# Tuning a nanobody against an Acinetobacter LprI protein

The target is an Acinetobacter protein from the LprI family of lysozyme inhibitors, possibly just one domain of it.

Target sequence: MIFNDILNCFLIEFKKFDKDLNFIYQKKMEKLSEKDRIKLKISQRNWIKKKENLCVANEEEYGRESHFEALACQTKMTEERILFLKNY

The binder is a 121-residue nanobody (VHH), numbered sequentially along its chain.

Starting sequence: QVQLVESGGGLVQAGGSLRLSCAASGFTFSSRMMAWYRQAPGKEREWVAAILRDSSITRYADSVKGRFTISRDNAKNTVYLQMNSLKPEDTAVYYCNVPGDKRTSGLRDYWGQGTQVTVSA

Computed backbone of the complex, before any changes:
Amino acid sequence: MIFNDILNCFLIEFKKFDKDLNFIYQKKMEKLSEKDRIKLKISQRNWIKKKENLCVANEEEYGRESHFEALACQTKMTEERILFLKNY
Amino acid sequence: QVQLVESGGGLVQAGGSLRLSCAASGFTFSSRMMAWYRQAPGKEREWVAAILRDSSITRYADSVKGRFTISRDNAKNTVYLQMNSLKPEDTAVYYCNVPGDKRTSGLRDYWGQGTQVTVSA
């Protein structure tokens, strides 16, 4: 359906950045000391929780469009997190 | 009554550019996402680009990414499609769209009449 093409585009973009984030996270974990791995793991868990709390759809108030907004929010936060991890 | 009126289509040579406009009325334009679709002869209508209420959030079909830019001017209730590096494959009727959502009081998809874009080799 027409709406699904747009949804799929948002999903694919998010999944691309999510895959990149997981890759860079694993690369960093391979190179860190045990102490620093523990710190980064906690930081990553806290970041995921923050993303899930901030990037929330409100379908009742804003309709199905709010899911696109939530995906864009998650995608942007993920892109920013990739940059953070690259400089970690 | 929702109205969407496309303009700016025409005949252009491959490699050329066109800018489509879609004037919207009958709804709160600034609160809704907008999209462009196209339909080539003998093909199904396909999605081209979308822009959300936050005009900085845009998405494009792979076939036009990097060549087309969707934008909006909420003061003029108008959405635009800047089409660069046009190819004969871009030949189609281009439609402006406001996607509907049953949960927002039964709003339906709305479509313009379309504007013809013809790209000659």

The site is mostly helical. One stretch of the target offers hydrophobic I2, F3, I6, C9 and F10. Another carries Y62, R64 and F68 among the acidic E61, E65 and E69.

All structures and binding outcomes here are computed, not measured. Each candidate mutates the working design, initially the starting sequence, and is compared with it. Mutations are always in the binder.

## M33L/A35S/R103Y

Problem: Is M33L/A35S/R103Y predicted to gain or lose affinity?

Solution: It loses a great deal. In CDR1, M33 lies against target I6, E65 and F68, and A35 grazes I6, while R103 in CDR3 has no steady partner. The candidate cannot be placed reliably on the target, and no single mutation can be blamed.

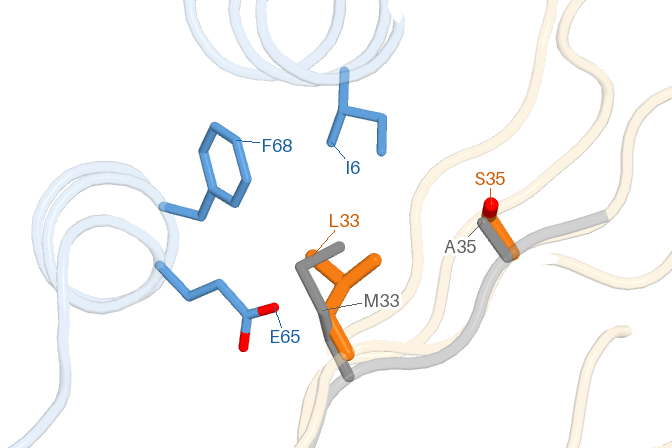
M33L/A35S near target I6, E65 and F68, with old side chains gray, new ones orange and target residues blue. These views use one predicted model apiece and draw its polar contacts as dashes; the text follows the consensus of the predictions, so the two can differ.

## A50L

Problem: Does A50L bind more tightly or more loosely in the model?

Solution: Far more loosely. A50 in CDR2 rests on target I6, whereas leucine reaches F10. Binder W47 loses D5 and I6, and G100 loses its hydrogen bond to R64, although K102 now meets that residue. The larger side chain probably crowds a close fit.

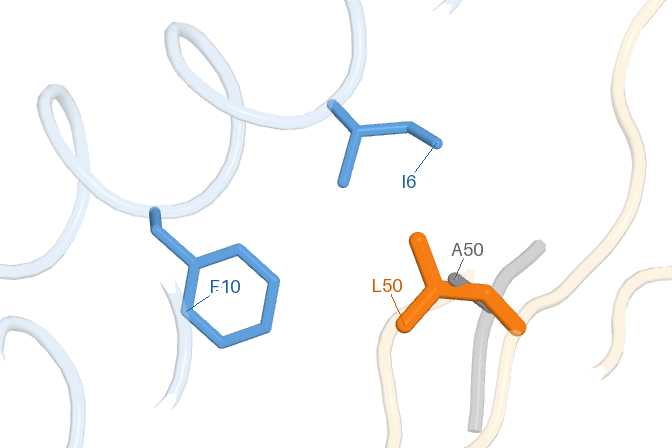
A50L with target I6 and F10.

## R32D

Problem: What is the expected outcome of R32D?

Solution: Binding is likely much impaired. R32 in CDR1 only brushes target E65, yet with aspartate no dependable binding mode emerges. A negative charge beside this glutamate plausibly repels it.

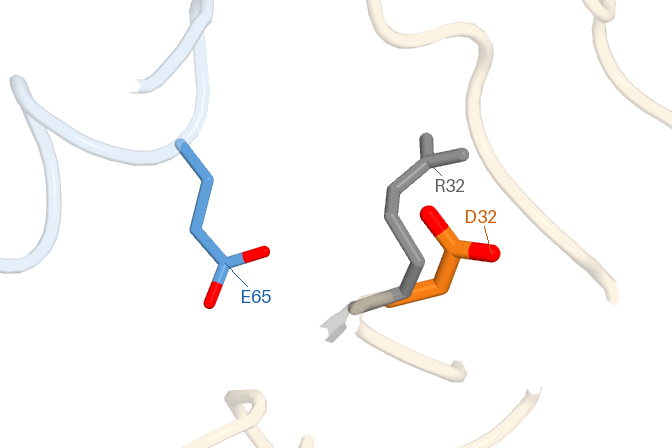
R32D with target E65.

## R59H

Problem: Claim: R59H is a better predicted binder. Agree or disagree?

Solution: Disagree; it is far worse. R59 in CDR2 lies along target C9 and F10, and histidine leaves the complex uncertain. A short, mostly neutral ring may lack arginine's reach and flexibility.

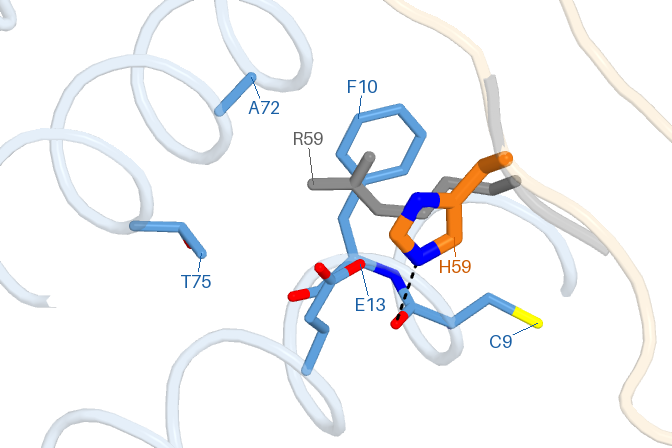
R59H with target C9, F10, E13, A72 and T75.

## D101T

Problem: Does D101T disrupt the modelled association?

Solution: Yes, severely. D101 in CDR3 sits against target G63, while threonine only skims G63 and R64. Losing a negative charge near R64 may matter, but the contacts hardly explain so large a drop.

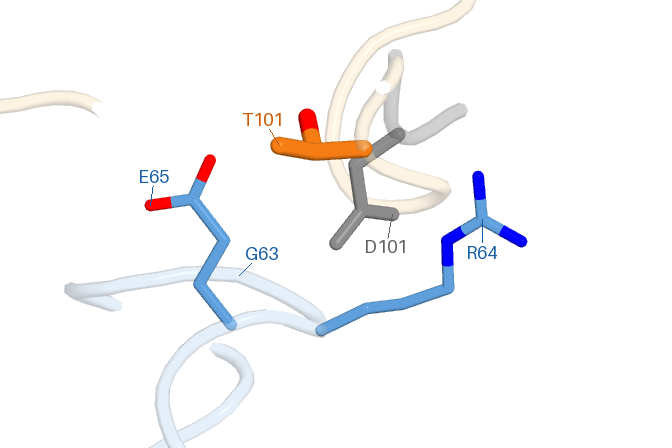
D101T with target G63, R64 and E65.

## M33Y

Problem: Does predicted affinity rise or fall with M33Y?

Solution: It falls sharply. Methionine fits against target I6, E65 and F68, with a backbone hydrogen bond to E65. Tyrosine yields no trustworthy placement, suggesting that a rigid ring is too bulky here.

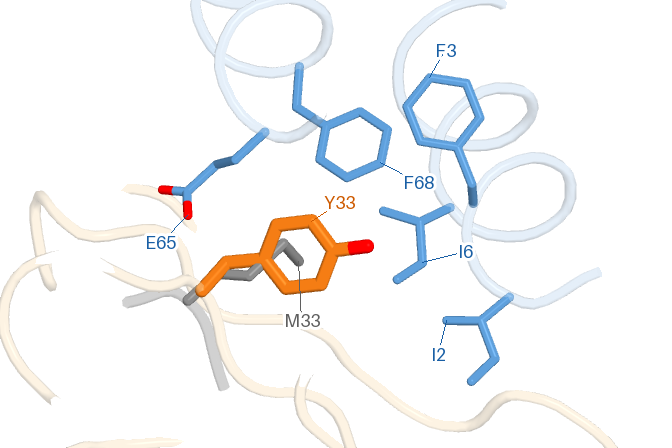
M33Y with target I2, F3, I6, E65 and F68.

## M33Y/R53P/P99K

Problem: Should we expect tighter or looser binding from M33Y/R53P/P99K?

Solution: Much looser. Besides replacing M33, this removes CDR2's R53, which touches target Y62 and forms a salt bridge with E69, and puts lysine where CDR3's P99 grazes F3. The complex is again unresolved. Since M33Y does that alone, we learn little about the other mutations.

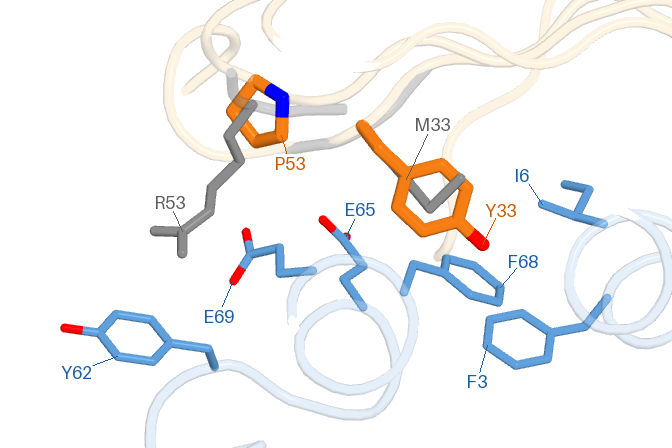
M33Y/R53P, laid onto the earlier design's pose, with target F3, I6, Y62, E65, F68 and E69.

## G100P

Problem: What is the binding forecast for G100P?

Solution: Likely impaired. The backbone of G100 in CDR3 hydrogen-bonds to target R64, which proline barely reaches. Proline lacks an amide hydrogen and restricts the backbone, and either could cost that bond.

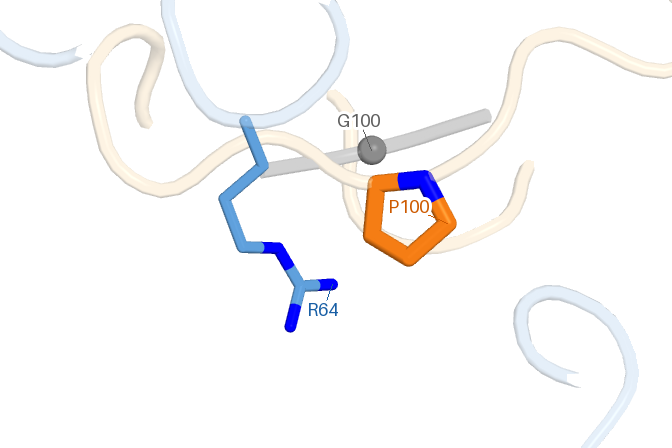
G100P with target R64.

## M33F/P99L/K102R

Problem: Claim: M33F/P99L/K102R improves predicted binding. Agree or disagree?

Solution: Disagree; it binds far worse. F33 meets target E65 and E69, giving up methionine's contacts with I6 and F68, which L99 takes over. R102 grazes G63, where lysine had no steady partner. The binder shifts, and its W47, A50 and I57 lose D5, I6 and F10, respectively. The ring at 33 is a suspect, though it is not tested alone.

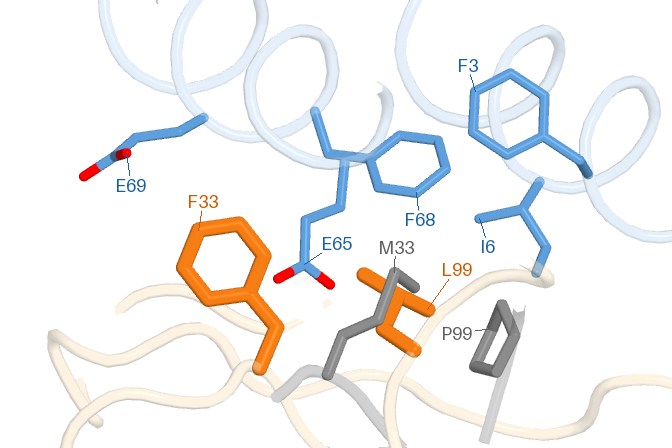
M33F/P99L with target F3, I6, E65, F68 and E69.

## S31K

Problem: Is S31K expected to disrupt association?

Solution: No, it promotes it. S31 in CDR1 barely reaches target E65, whereas lysine forms a salt bridge with E61. A long, positive side chain appears to suit this acidic edge. S31K enters the working design.

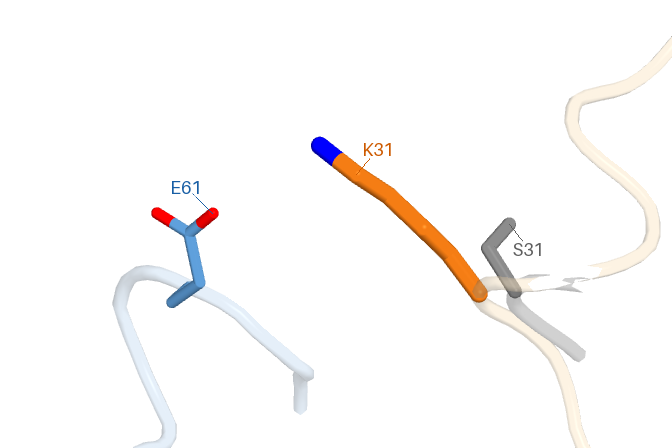
S31K with target E61.

## K31W

Problem: Does K31W gain or lose affinity in the prediction?

Solution: It loses affinity. Tryptophan gives up the salt bridge to target E61 and only brushes E65. Binder R103 picks up E65 and the Y62 backbone, evidently without compensating. Charge seems more useful than bulk at 31.

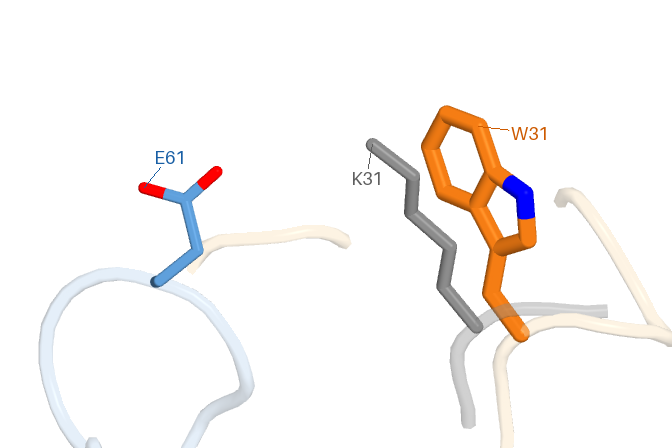
K31W with target E61.

## K102D

Problem: Is the computed binding of K102D tighter or looser?

Solution: Looser. In the working design, CDR3's K102 forms a salt bridge with target E59. Aspartate pairs with R64 instead, and binder R32 loses its bridge to E65. The new pairing apparently cannot repay those losses.

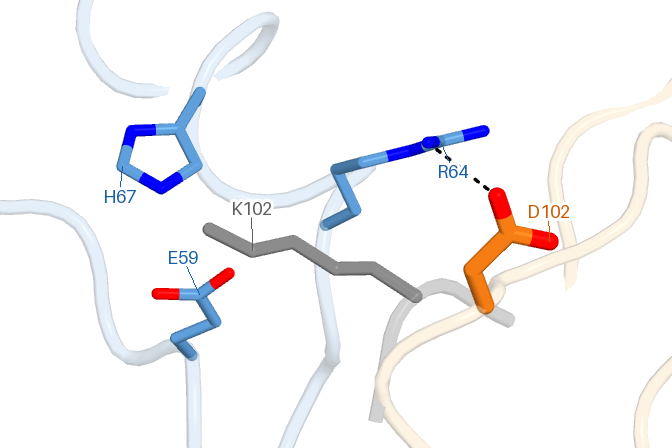
K102D with target E59, R64 and H67.

## R32L

Problem: What outcome should we expect from R32L?

Solution: Likely a large impairment. R32 now lies against target E65 and forms a salt bridge with it, while leucine hardly touches it. Binder D101 gains a bridge to R64 and P99 moves from F3 to I6, but Y37 loses its hydrogen bond to the I2 backbone. As with R32D, the missing positive charge is the probable cause.

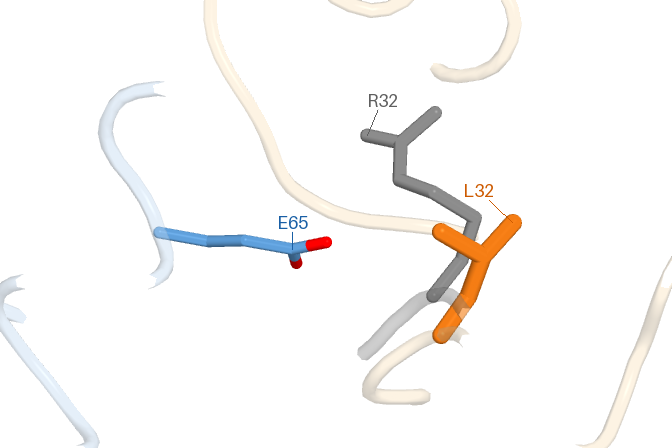
R32L with target E65.

## R32K

Problem: Claim: R32K is modelled as the better binder. Agree or disagree?

Solution: Disagree; it is about equal. Lysine preserves the salt bridge to target E65, supporting the idea that charge matters more here than arginine's shape. The working design keeps R32.

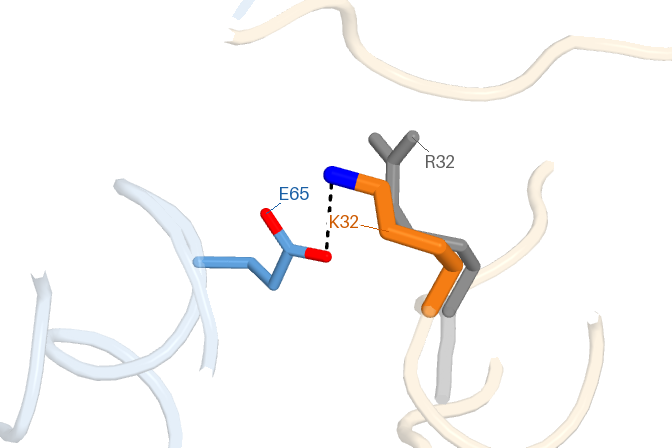
R32K with target E65.

## M33A/P99L/T104M

Problem: Does M33A/P99L/T104M disrupt the predicted association?

Solution: No, association is promoted. A33 keeps the backbone hydrogen bond to target E65 but releases I6 and F68. L99 covers both of those and F10, where proline touched F3. In CDR3, M104 reaches R64, E65 and F68, where threonine had no steady contact.

The binder shifts: A50 moves from I6 to F10, R45 meets I2, and R53 adds a backbone hydrogen bond to E69, while L52 leaves F68 and Y37 loses its bond to I2. Since P99L fared badly alongside M33F/K102R, alanine may be making room for leucine, though no mutation is isolated. All three are carried forward.

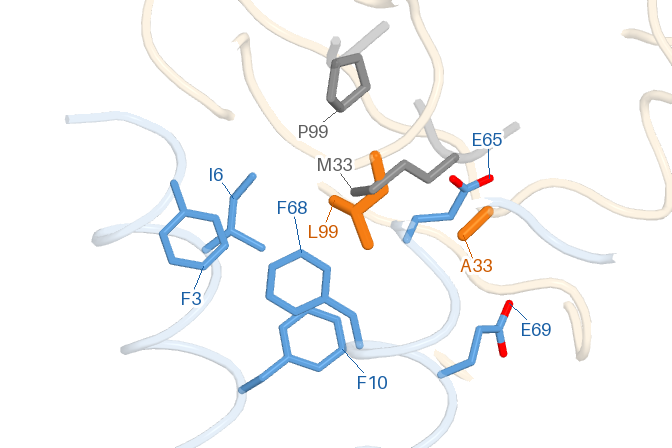
M33A/P99L with target F3, I6, F10, E65, F68 and E69.

## K31M/R53Y/L99S

Problem: Does K31M/R53Y/L99S raise or lower the expected affinity?

Solution: It lowers it greatly. The mutations remove K31's salt bridge to target E61, R53's bridge to E69 and L99's hydrophobic cover of I6, F10 and F68. No convincing complex results, and any of these losses could contribute.

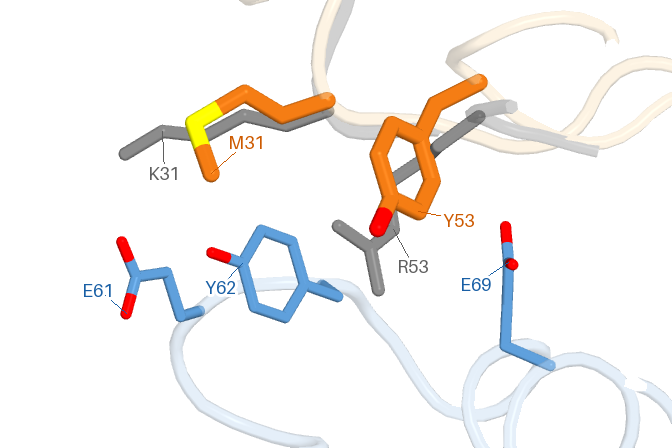
R53Y/K31M, laid onto the earlier design's pose, with target E61, Y62 and E69.

## L99F

Problem: Is L99F predicted to hold the target more tightly or more loosely?

Solution: More loosely. Phenylalanine keeps target I6 and F68 but trades F10 for F3. The binder shifts, returning A50 to I6 and L52 to F68, while R45 loses I2 and R53 loses its backbone bond to E69. Leucine's smaller, branched shape seems the better fit.

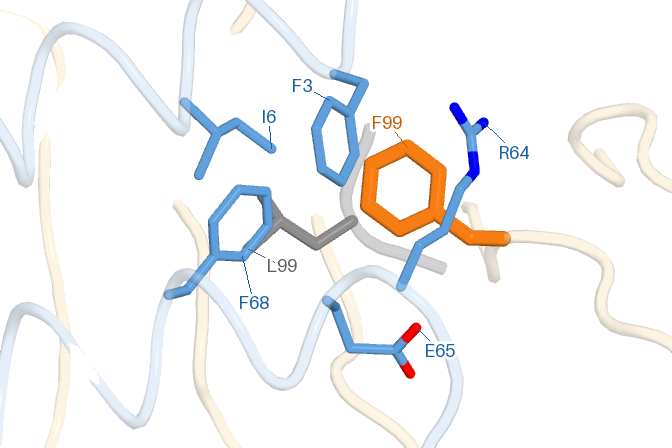
L99F, with the old binder laid onto the new pose, near target F3, I6, R64, E65 and F68.

## S105G

Problem: How is S105G expected to affect binding?

Solution: Likely improved. Neither serine nor glycine at this CDR3 position steadily touches the target, but binder R108 gains a salt bridge with E65. Glycine's flexibility may let the loop settle differently. S105G joins the working design.

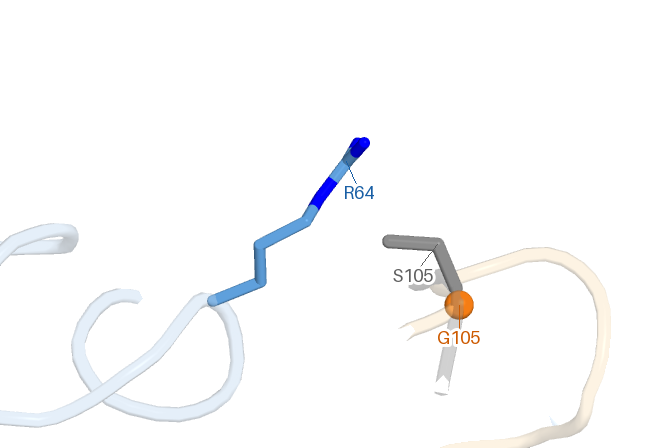
S105G with target R64.

## R59F

Problem: Claim: R59F strengthens computed binding. Agree or disagree?

Solution: Disagree; it is far weaker. R59 now spans target C9, F10 and E13, and phenylalanine leaves the binder without a reliable position. As with histidine, a ring seems a poor substitute for a long, positive side chain near E13.

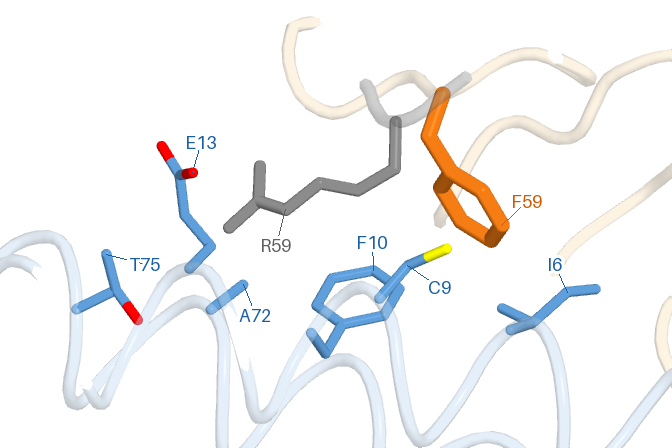
R59F with target I6, C9, F10, E13, A72 and T75.

## The final design

The best design carries S31K/M33A/P99L/T104M/S105G. It is predicted to bind far better than the start, with a confidently modelled interface.

Final sequence: QVQLVESGGGLVQAGGSLRLSCAASGFTFSKRAMAWYRQAPGKEREWVAAILRDSSITRYADSVKGRFTISRDNAKNTVYLQMNSLKPEDTAVYYCNVLGDKRMGGLRDYWGQGTQVTVSA

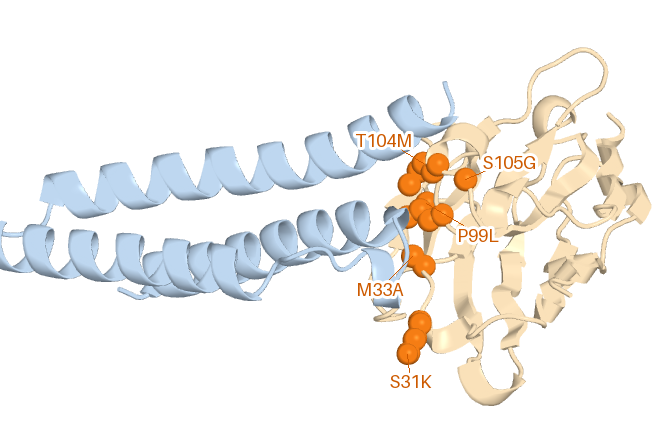
The final complex, with the target pale blue, the binder pale orange and side chains that differ from the start as orange spheres.

## What this target wants

The predictions favor positive charge facing the target's glutamates: binder K31 at E61, arginine or lysine at 32 for E65, and R53 at E69. R108 also reaches E65 once position 105 is glycine.

On the hydrophobic patch, they favor A33, L99 and M104 as a set, covering target F3, I6, F10 and F68. Around these, binder Y37 and R45 meet I2, W47 meets I6 and C9, and A50 and L52 meet F10. R59 is worth keeping along C9, F10 and E13, as is D101, which ends up against I2 and F3.

The predictions argue against rings at 31, 33, 59 and 99, extra bulk at 50, proline at 100, aspartate at 102, and any loss of positive charge at 32.